How can a binder grip a surface where acidic side chains, exposed backbone and hydrophobic patches lie side by side? Polar groups that give up water need new partners, while nonpolar ones need a close fit. This site on DOPA 4,5-dioxygenase from Vibrio poses that problem to a 122-residue nanobody.

Target sequence: MTLPSKGFEHYHAHVYFDQSTLEKATQLRQRIADKFDLVLGRVHNKPVGPHPCWSYQVLFTQEVFEELIAWLDSHRDGLTVLLHPEAGEFLIDHTQRAGWLGEPVALNLGTKD

Starting nanobody: EVQLLESGGGEVQPGGSLRLSCAASGFTILYYRLSWYRQAPGKQREWVSTISAQGSTSYAESVKGRFTISRDNAKNTLYLQMSSLRAEDTAVYYCAKSRVGGKPGSEDDLSWGQGTLVTVKP

Predicted starting complex, target first:
Amino acid sequence: MTLPSKGFEHYHAHVYFDQSTLEKATQLRQRIADKFDLVLGRVHNKPVGPHPCWSYQVLFTQEVFEELIAWLDSHRDGLTVLLHPEAGEFLIDHTQRAGWLGEPVALNLGTKD
Amino acid sequence: EVQLLESGGGEVQPGGSLRLSCAASGFTILYYRLSWYRQAPGKQREWVSTISAQGSTSYAESVKGRFTISRDNAKNTLYLQMSSLRAEDTAVYYCAKSRVGGKPGSEDDLSWGQGTLVTVKP
């Protein structure tokens, strides 16, 4: 477990999966929705944005940071989760400030100048 | 600094309609549960309606079928559509933001607006 940088108001969690783990990831998504009053993104069955595999996102705040992250780590059942603040600095948010539950994966962050 | 600013109140005939707005600044409503409360003269503030971060709605029994809560996250604004208004709906209406984003059932630490007066004429 590597925690994202603390001290930000808003965060995203991205649950990563593939075709073989889709049902597990979808069941986890429902459990998150049942446990927490948080915005959940669509299930993507293709890579989108910086995410190199299938994913969905969970939007959360600093008030639930510790509870949500601990709960996700206990219930992710081997799925990798990217955690990052939504602080308006895309590259830094997804690198220096990012945290991981499970095995980190290389993100598609595009080219720098 | 969190600010909530209610508007859209006024005088209306019985059976009439009004739409209240609550413009939020200093935070994005996207992450939070939002509610409407009201306070009639000489009475305690009472809960009217709540919309969750996920979009689920709930209503006090006295307003079910007549009031509709909604949110526009892009405009950072909460709404209350009121119809079939009655004299007992006369009150100052307040919008409120939950301090604990994302956790169901926690209403104790609300941030409040200044209120907008709704008067239903006899």
């Amino acid at each position: 477990m590597t925690l994202p940088s603390k001290g930000f108001e808003h965060y995203h969690a991205h649950v990563y999966f593939d075709q073989s783990t889709l049902e597990k990831a979808t069941q986890l998504r429902q459990r998150i929705a049942d446990k927490f009053d948080l915005v959940l993104g669509r299930v993507h069955n293709k890579p989108v944005g910086p995410h190199p595999c299938w994913s969905y996102q969970v939007l959360f705040t600093q008030e639930v940071f510790e509870e949500l992250i601990a709960w996700l780590d206990s219930h992710r059942d081997g799925l990798t989760v990217l955690l990052h603040p939504e602080a308006g600095e895309f590259l830094i948010d997804h690198t220096q400030r990012a945290g991981w539950l499970g095995e980190p994966v290389a993100l598609n962050l595009g080219t720098k100048d | 600094e969190v600010q909530l600013l209610e508007s859209g109140g006024g005088e209306v005939q019985p059976g009439g309609s009004l739409r209240l707005s609550c413009a939020a600044s200093g935070f994005t409503i996207l992450y939070y549960r939002l509610s409407w409360y009201r306070q009639a003269p000489g009475k305690q503030r009472e809960w009217v309606s709540t919309i969750s971060a996920q979009g689920s709605t709930s209503y006090a029994e006295s307003v079910k079928g007549r009031f509709t809560i909604s949110r526009d996250n892009a405009k950072n604004t909460l709404y209350l559509q009121m119809s079939s208004l009655r004299a007992e709906d006369t009150a100052v209406y307040y919008c409120a933001k939950s301090r604990v984003g994302g956790k169901p059932g926690s209403e104790d630490d609300l941030s409040w607006g200044q209120g907008t007066l709704v008067t239903v004429k006899p």

All structures here, and all gains, losses and ties, are computed rather than measured. Numbering is sequential along each chain and follows no antibody scheme.

Initially, the binder's CDR1 loop rests on target His10, Leu59, Phe60 and Thr61. All three binding loops reach target Asp37, and binder Lys103 forms a salt bridge with target Glu67. Each variant is made from, and compared with, the best so far: the working design.

## Variant 1: positions 28, 31 and 32

What happens when CDR1 receives p.Thr28Tyr, p.Tyr31Phe and p.Tyr32Trp?

Result: Predicted binding is reduced. Beforehand, Thr28 grazes target His10, Tyr31 lies against target His10, Leu59, Phe60 and Thr61, and Tyr32 also meets Thr61. The changes enlarge two side chains and remove a hydroxyl from the third, but no reliable complex emerges and none can be blamed individually.

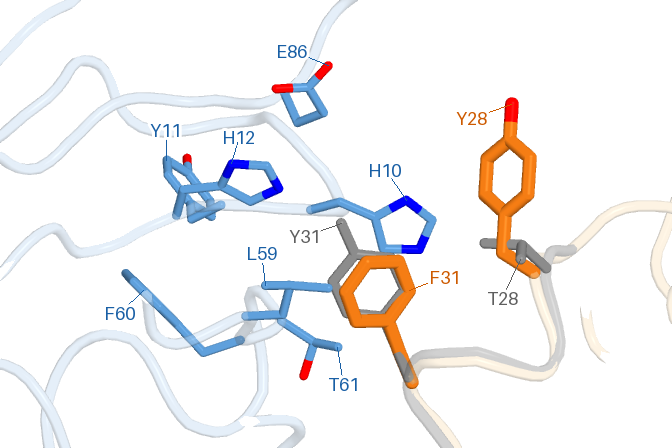
Changes p.Tyr31Phe and p.Thr28Tyr are laid onto the earlier pose near target His10 and Leu59, with old side chains gray, new ones orange and target residues blue. Dashes in these pictures mark polar contacts in a single prediction; the text counts only contacts that most of the models share.

## Variant 2: position 101

How does CDR3 respond to p.Gly101Phe?

Result: The variant comes out behind in the prediction. Glycine only brushes target Thr61, Glu63 and Val64, and the phenylalanine version cannot be placed with confidence. The ring may lack room, or the loop may need glycine's flexibility.

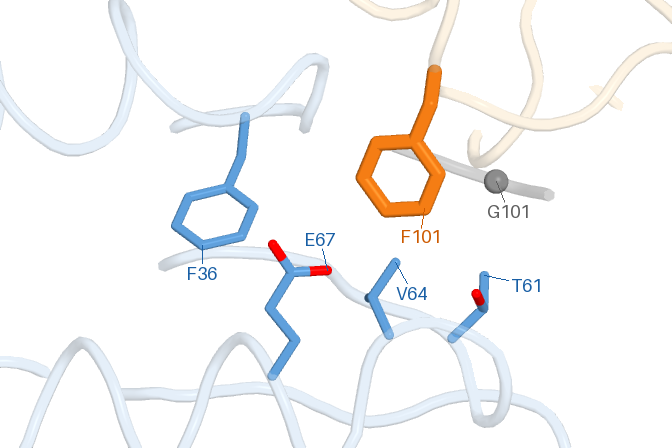
Change p.Gly101Phe is laid onto the earlier pose beside target Phe36, Thr61, Val64 and Glu67.

## Variant 3: positions 30, 52 and 104

What follows from one change per loop: p.Leu30Ile, p.Ser52Asn and p.Pro104Asn?

Result: Predicted binding is improved, and all three enter the working design. Ile30 keeps leucine's contact with target Leu59 and adds Val39. Asn52 settles against target Asp37, which serine scarcely reaches. Where proline makes only glancing contact, Asn104 hydrogen-bonds to the backbone of target Asp34 and Lys35 and rests on Phe36 and Asp37. Binder Val100 also gains contact with target Glu63.

Unlike proline, an amide can donate hydrogen bonds, which plausibly suits this exposed backbone, but the credit belongs to the group.

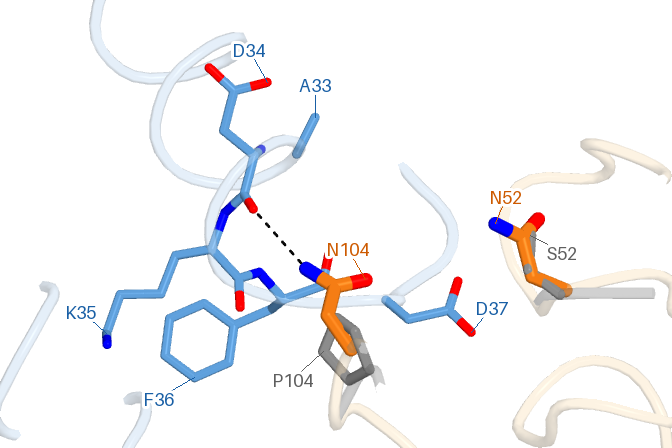
Changes p.Pro104Asn and p.Ser52Asn appear beside target Ala33 through Asp37.

## Variant 4: position 102

What does p.Gly102Tyr do in CDR3?

Result: It falls behind in the prediction and is not kept. Glycine's backbone hydrogen bond to target Asp37 gives way to tyrosine packing against target Phe36 and Glu67, with a hydrogen bond to the latter. Elsewhere, binder Tyr32, Arg33 and Gly101 gain polar contacts, while Gln54 and Val100 lose packing and Asn104 loses its bond to target Asp34. This mixed exchange does not clearly explain the decline.

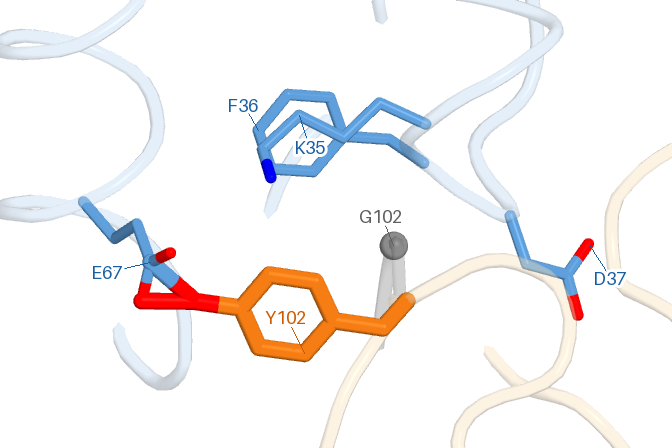
Change p.Gly102Tyr is shown near target Phe36, Asp37 and Glu67, with the old binder laid onto the new pose.

## Variant 5: position 100

How does a small polar side chain fare in CDR3, through p.Val100Ser?

Result: This variant comes out ahead in the prediction and becomes the working design. Valine simply leans on target Glu63. Serine touches both target Thr61 and Glu63, hydrogen-bonding to the first through its hydroxyl and to the second through its backbone. A compact hydroxyl seems to suit these polar neighbours.

Binder Tyr32 gains a hydrogen bond to target Glu63, and binder Arg33 a salt bridge to target Asp37. The backbone bond with Asp37 passes from binder Gly102 to Gly101, while Asn104 loses its bond to target Asp34.

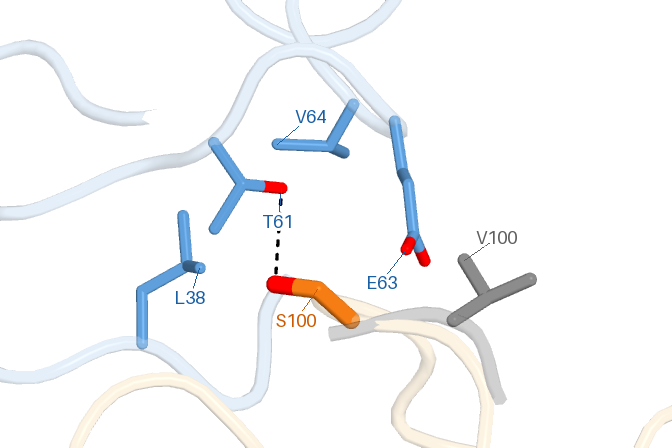
Change p.Val100Ser is shown with target Leu38, Thr61, Glu63 and Val64.

## Variant 6: positions 54, 101 and 109

What comes of combining p.Gln54Arg in CDR2 with p.Gly101Ser and p.Asp109Asn in CDR3?

Result: Predicted binding is sharply reduced. Arginine preserves glutamine's hydrogen bonds to the backbone of target Ala33, Phe36 and Leu38, but positions 54 and 101 both lose their backbone bonds to target Asp37. Ser101 merely skims target Val64, and residue 109 has no lasting contact in either form. Binder Tyr32 switches its hydrogen bond from target Glu63 to Glu9. A looser hold on Asp37 may matter, although no change is isolated.

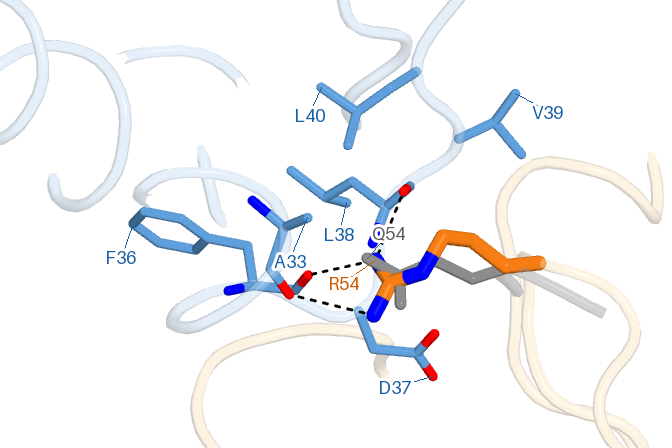
Change p.Gln54Arg is shown with target Ala33, Phe36, Asp37 and Leu38.

## Variant 7: position 53

What happens when p.Ala53Lys puts a positive charge in CDR2?

Result: The variant lands far behind in the prediction. Alanine sits against target Asp37 and hydrogen-bonds to it through the backbone, whereas lysine yields no dependable pose. Opposite charges attract, but this spot may be too tight for a long side chain.

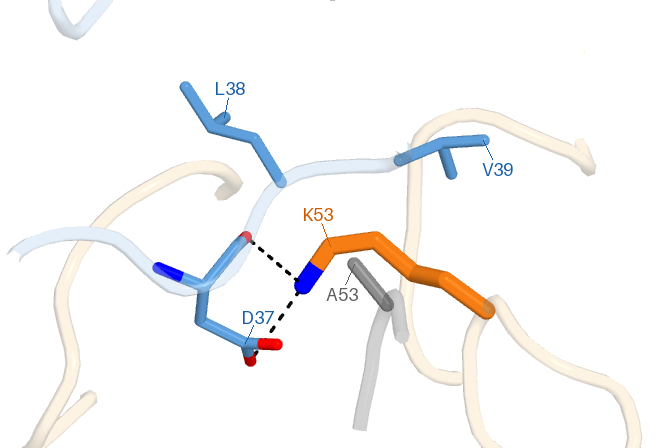
Change p.Ala53Lys appears beside target Asp37, Leu38 and Val39.

## Variant 8: position 31

How does a smaller ring, p.Tyr31His, perform in CDR1?

Result: Predicted binding is essentially unchanged, and tyrosine stays. Histidine retains the contacts with target His10, Leu59 and Thr61 but loses Phe60, and binder Arg33 loses its salt bridge to target Asp37. A smaller flat ring apparently covers enough of this patch.

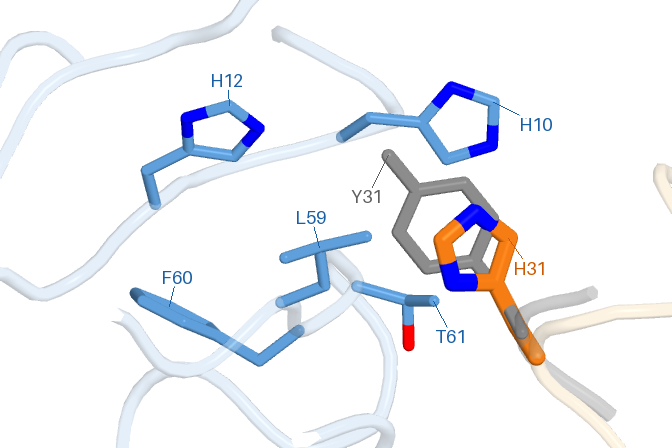
Change p.Tyr31His is shown with target His10, Leu59, Phe60 and Thr61.

## Variant 9: positions 33, 54 and 102

What do p.Arg33Gln, p.Gln54Thr and p.Gly102Ser do across the three loops?

Result: Together they greatly reduce predicted binding. In the working design, Arg33 pairs with target Asp37, Gln54 bonds to the neighbouring target backbone, and Gly102 lightly touches Asp37. The variant has no trustworthy pose. Lost charge, shorter reach or a stiffer loop could each contribute.

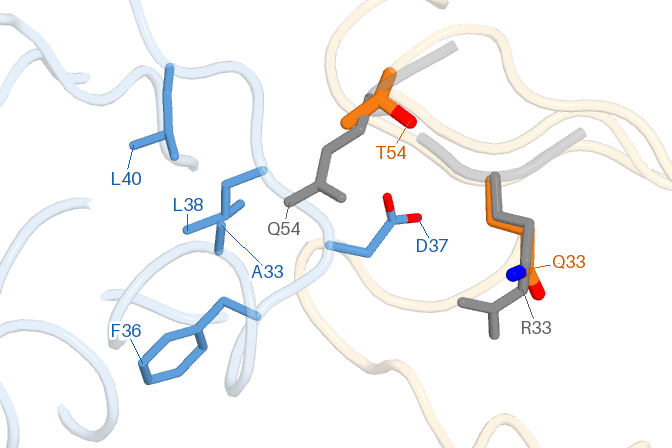
Changes p.Gln54Thr and p.Arg33Gln appear near target Ala33, Phe36, Asp37 and Leu38.

## Variant 10: position 54

What is the effect of p.Gln54Phe alone in CDR2?

Result: The prediction puts it far behind, without a reliable pose. Glutamine's amide bonds to the backbone of target Ala33, Phe36 and Leu38. Phenylalanine has no equivalent donor, so it would probably leave those groups without partners.

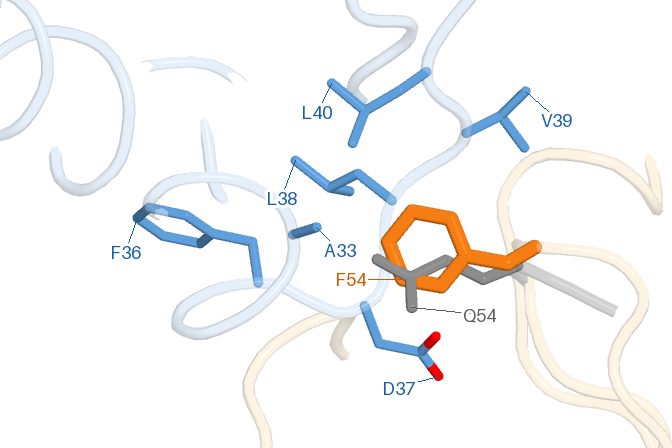
Change p.Gln54Phe is shown with target Ala33 and Phe36 through Leu40.

## Variant 11: position 31

How does an amide fare in CDR1, through p.Tyr31Asn?

Result: Predicted binding drops steeply, and the binder's placement becomes uncertain. Tyrosine spans target His10, Leu59, Phe60 and Thr61. Asparagine is polar, like the tolerated histidine, but probably offers too little surface for this patch.

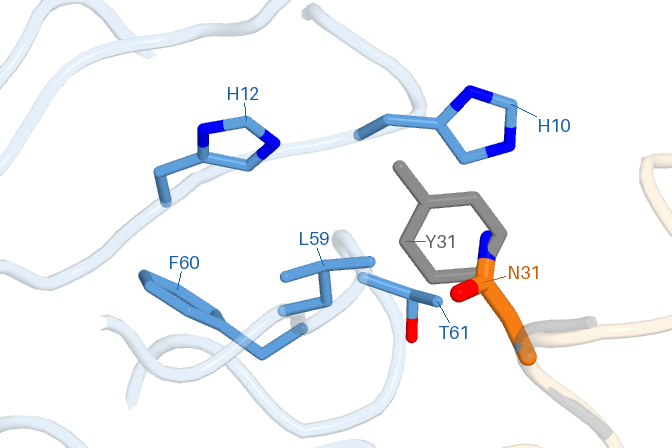
Change p.Tyr31Asn is laid onto the earlier pose near target His10, Leu59, Phe60 and Thr61.

## Variant 12: position 54

What about a compact side chain in CDR2, with p.Gln54Val?

Result: It comes out far behind in the prediction, with no convincing complex. Valine cannot reproduce glutamine's side-chain bonds to the target backbone. Since small and large nonpolar residues both fare badly, missing hydrogen bonds are a likelier cause than bulk alone.

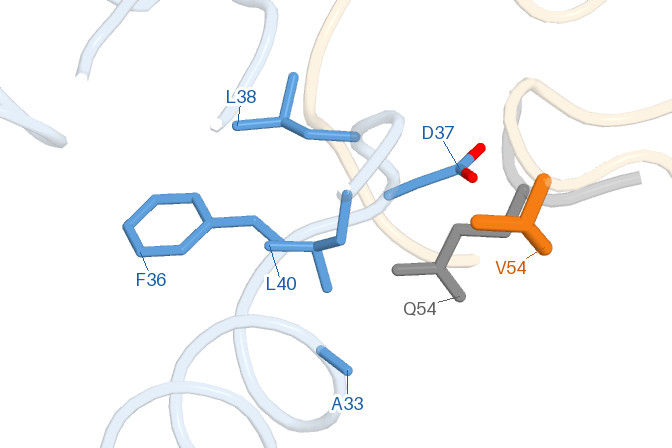
Change p.Gln54Val appears beside target Ala33, Phe36, Asp37 and Leu38.

## Variant 13: position 32

What happens when p.Tyr32Ser keeps a CDR1 hydroxyl but removes its ring?

Result: Predicted binding is strongly reduced. Tyrosine hydrogen-bonds to target Glu63, while serine holds no steady contact. Binder Ile30, Tyr31 and Ser100 also lose some packing, although Arg99 gains a bond to the backbone of target Glu63. The ring probably supplies reach and supports its neighbours.

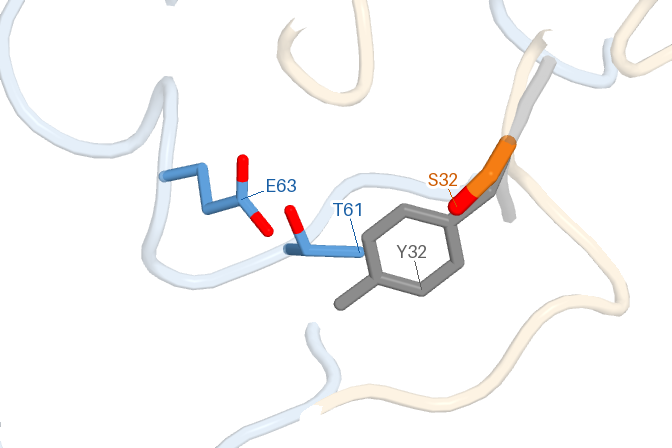
Change p.Tyr32Ser is shown with target Thr61 and Glu63.

## Variant 14: position 31

How does a flexible hydrophobic chain, p.Tyr31Met, behave in CDR1?

Result: The variant trails by a wide margin in the prediction. Tyrosine's fit against target His10 and Leu59 through Thr61 gives way to an uncertain pose. Alongside histidine and asparagine, this suggests that a flat ring matters more than hydrophobicity alone.

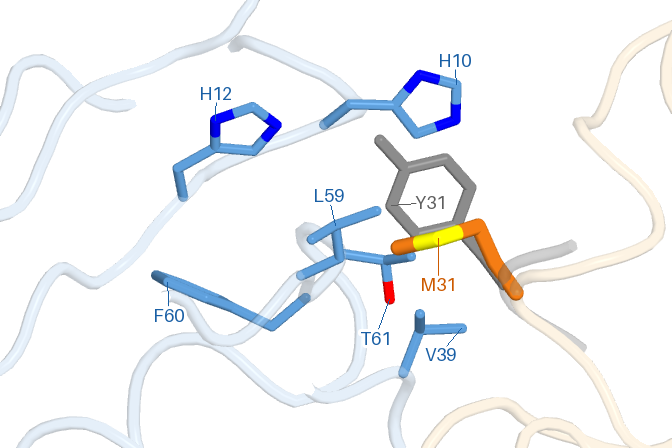
Change p.Tyr31Met appears near target His10, Leu59, Phe60 and Thr61.

## Variant 15: position 100

What does a longer polar side chain, p.Ser100Gln, bring to CDR3?

Result: Predicted binding is much reduced. Glutamine keeps serine's hydrogen bonds to target Thr61 and Glu63, adds one to the Thr61 backbone, and trades packing on Glu63 for Leu38 and Val64. Meanwhile, binder Gln54 loses its bond to target Leu38, and Lys103 its contact with target Asp34. Extra bulk may disturb the neighbours, but the contacts do not explain so large a loss.

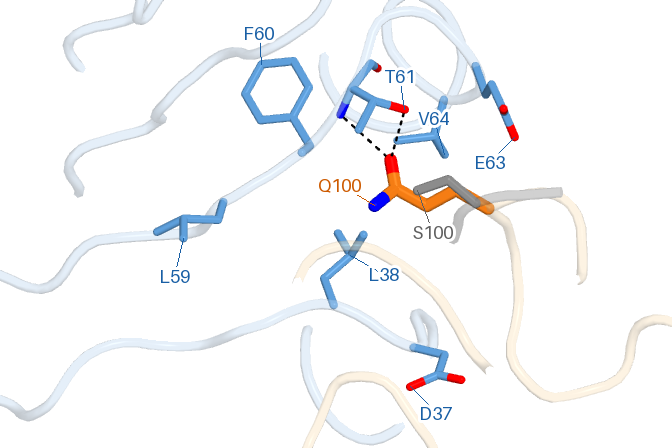
Change p.Ser100Gln is shown with target Leu38, Thr61, Glu63 and Val64.

## Variant 16: position 102

How does p.Gly102Tyr fare with serine at binder position 100?

Result: It comes out ahead in the prediction and is kept. Gly102 now hardly touches target Asp37, whereas tyrosine lies against target Val64 and Glu67 and hydrogen-bonds to Glu67. Binder Arg33 loses its salt bridge.

Only p.Val100Ser separates this sequence from variant 4. With the Asp37 backbone bond already moved to binder Gly101, position 102 plausibly has less to lose by accepting a ring.

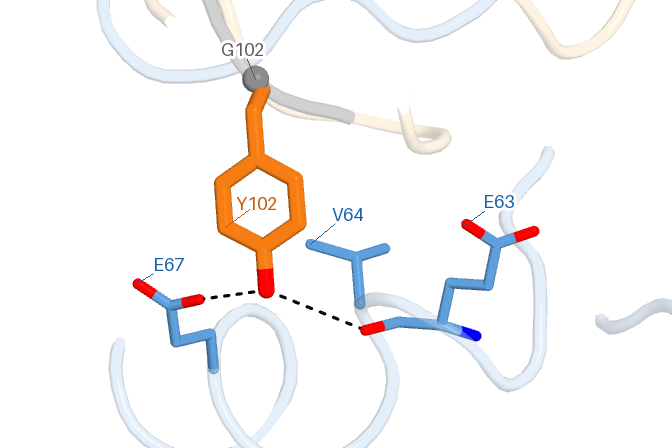
Change p.Gly102Tyr appears beside target Glu63, Val64 and Glu67.

## The resulting design

Variant 16 is the best overall, far ahead of the start in predicted binding and with a confidently modelled interface. It carries p.Leu30Ile, p.Ser52Asn, p.Val100Ser, p.Gly102Tyr and p.Pro104Asn.

Final sequence: EVQLLESGGGEVQPGGSLRLSCAASGFTIIYYRLSWYRQAPGKQREWVSTINAQGSTSYAESVKGRFTISRDNAKNTLYLQMSSLRAEDTAVYYCAKSRSGYKNGSEDDLSWGQGTLVTVKP

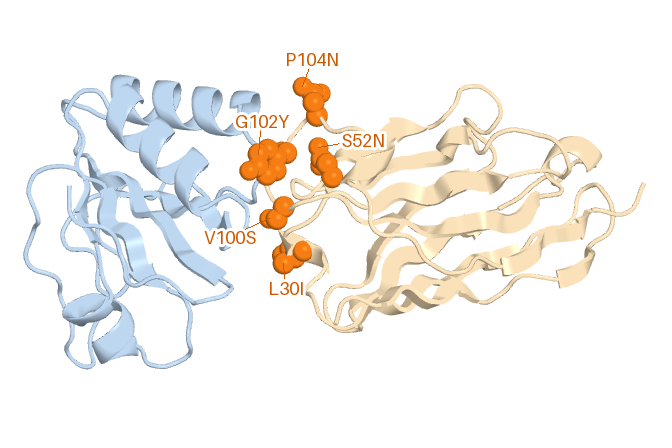
The whole final complex shows the target in pale blue and the binder in pale orange, with side chains that differ from the start as orange spheres.

## What this target wants

In CDR1, the predictions favor tyrosine or histidine at binder position 31, against target His10, Leu59 and Thr61, and tyrosine at 32 to reach target Glu63. Around target Asp37, they favor small binder residues that bond through their backbone, Ala53 and Gly101, with Gln54 offering its amide to the target backbone. Binder Ile30, Asn52 and Asn104 are supported only as a set.

In CDR3, they favor a small hydroxyl at 100 for target Thr61 and Glu63 and, once that serine is present, tyrosine at 102 for target Val64 and Glu67. The binder's Arg33 salt bridge appears dispensable.

The predictions argue against removing the rings at 31 or 32, making 54 nonpolar, or putting bulky residues at 53, 100 or 101. On this acidic surface, they favor close fit and well-placed hydrogen bonds over simply adding positive charge.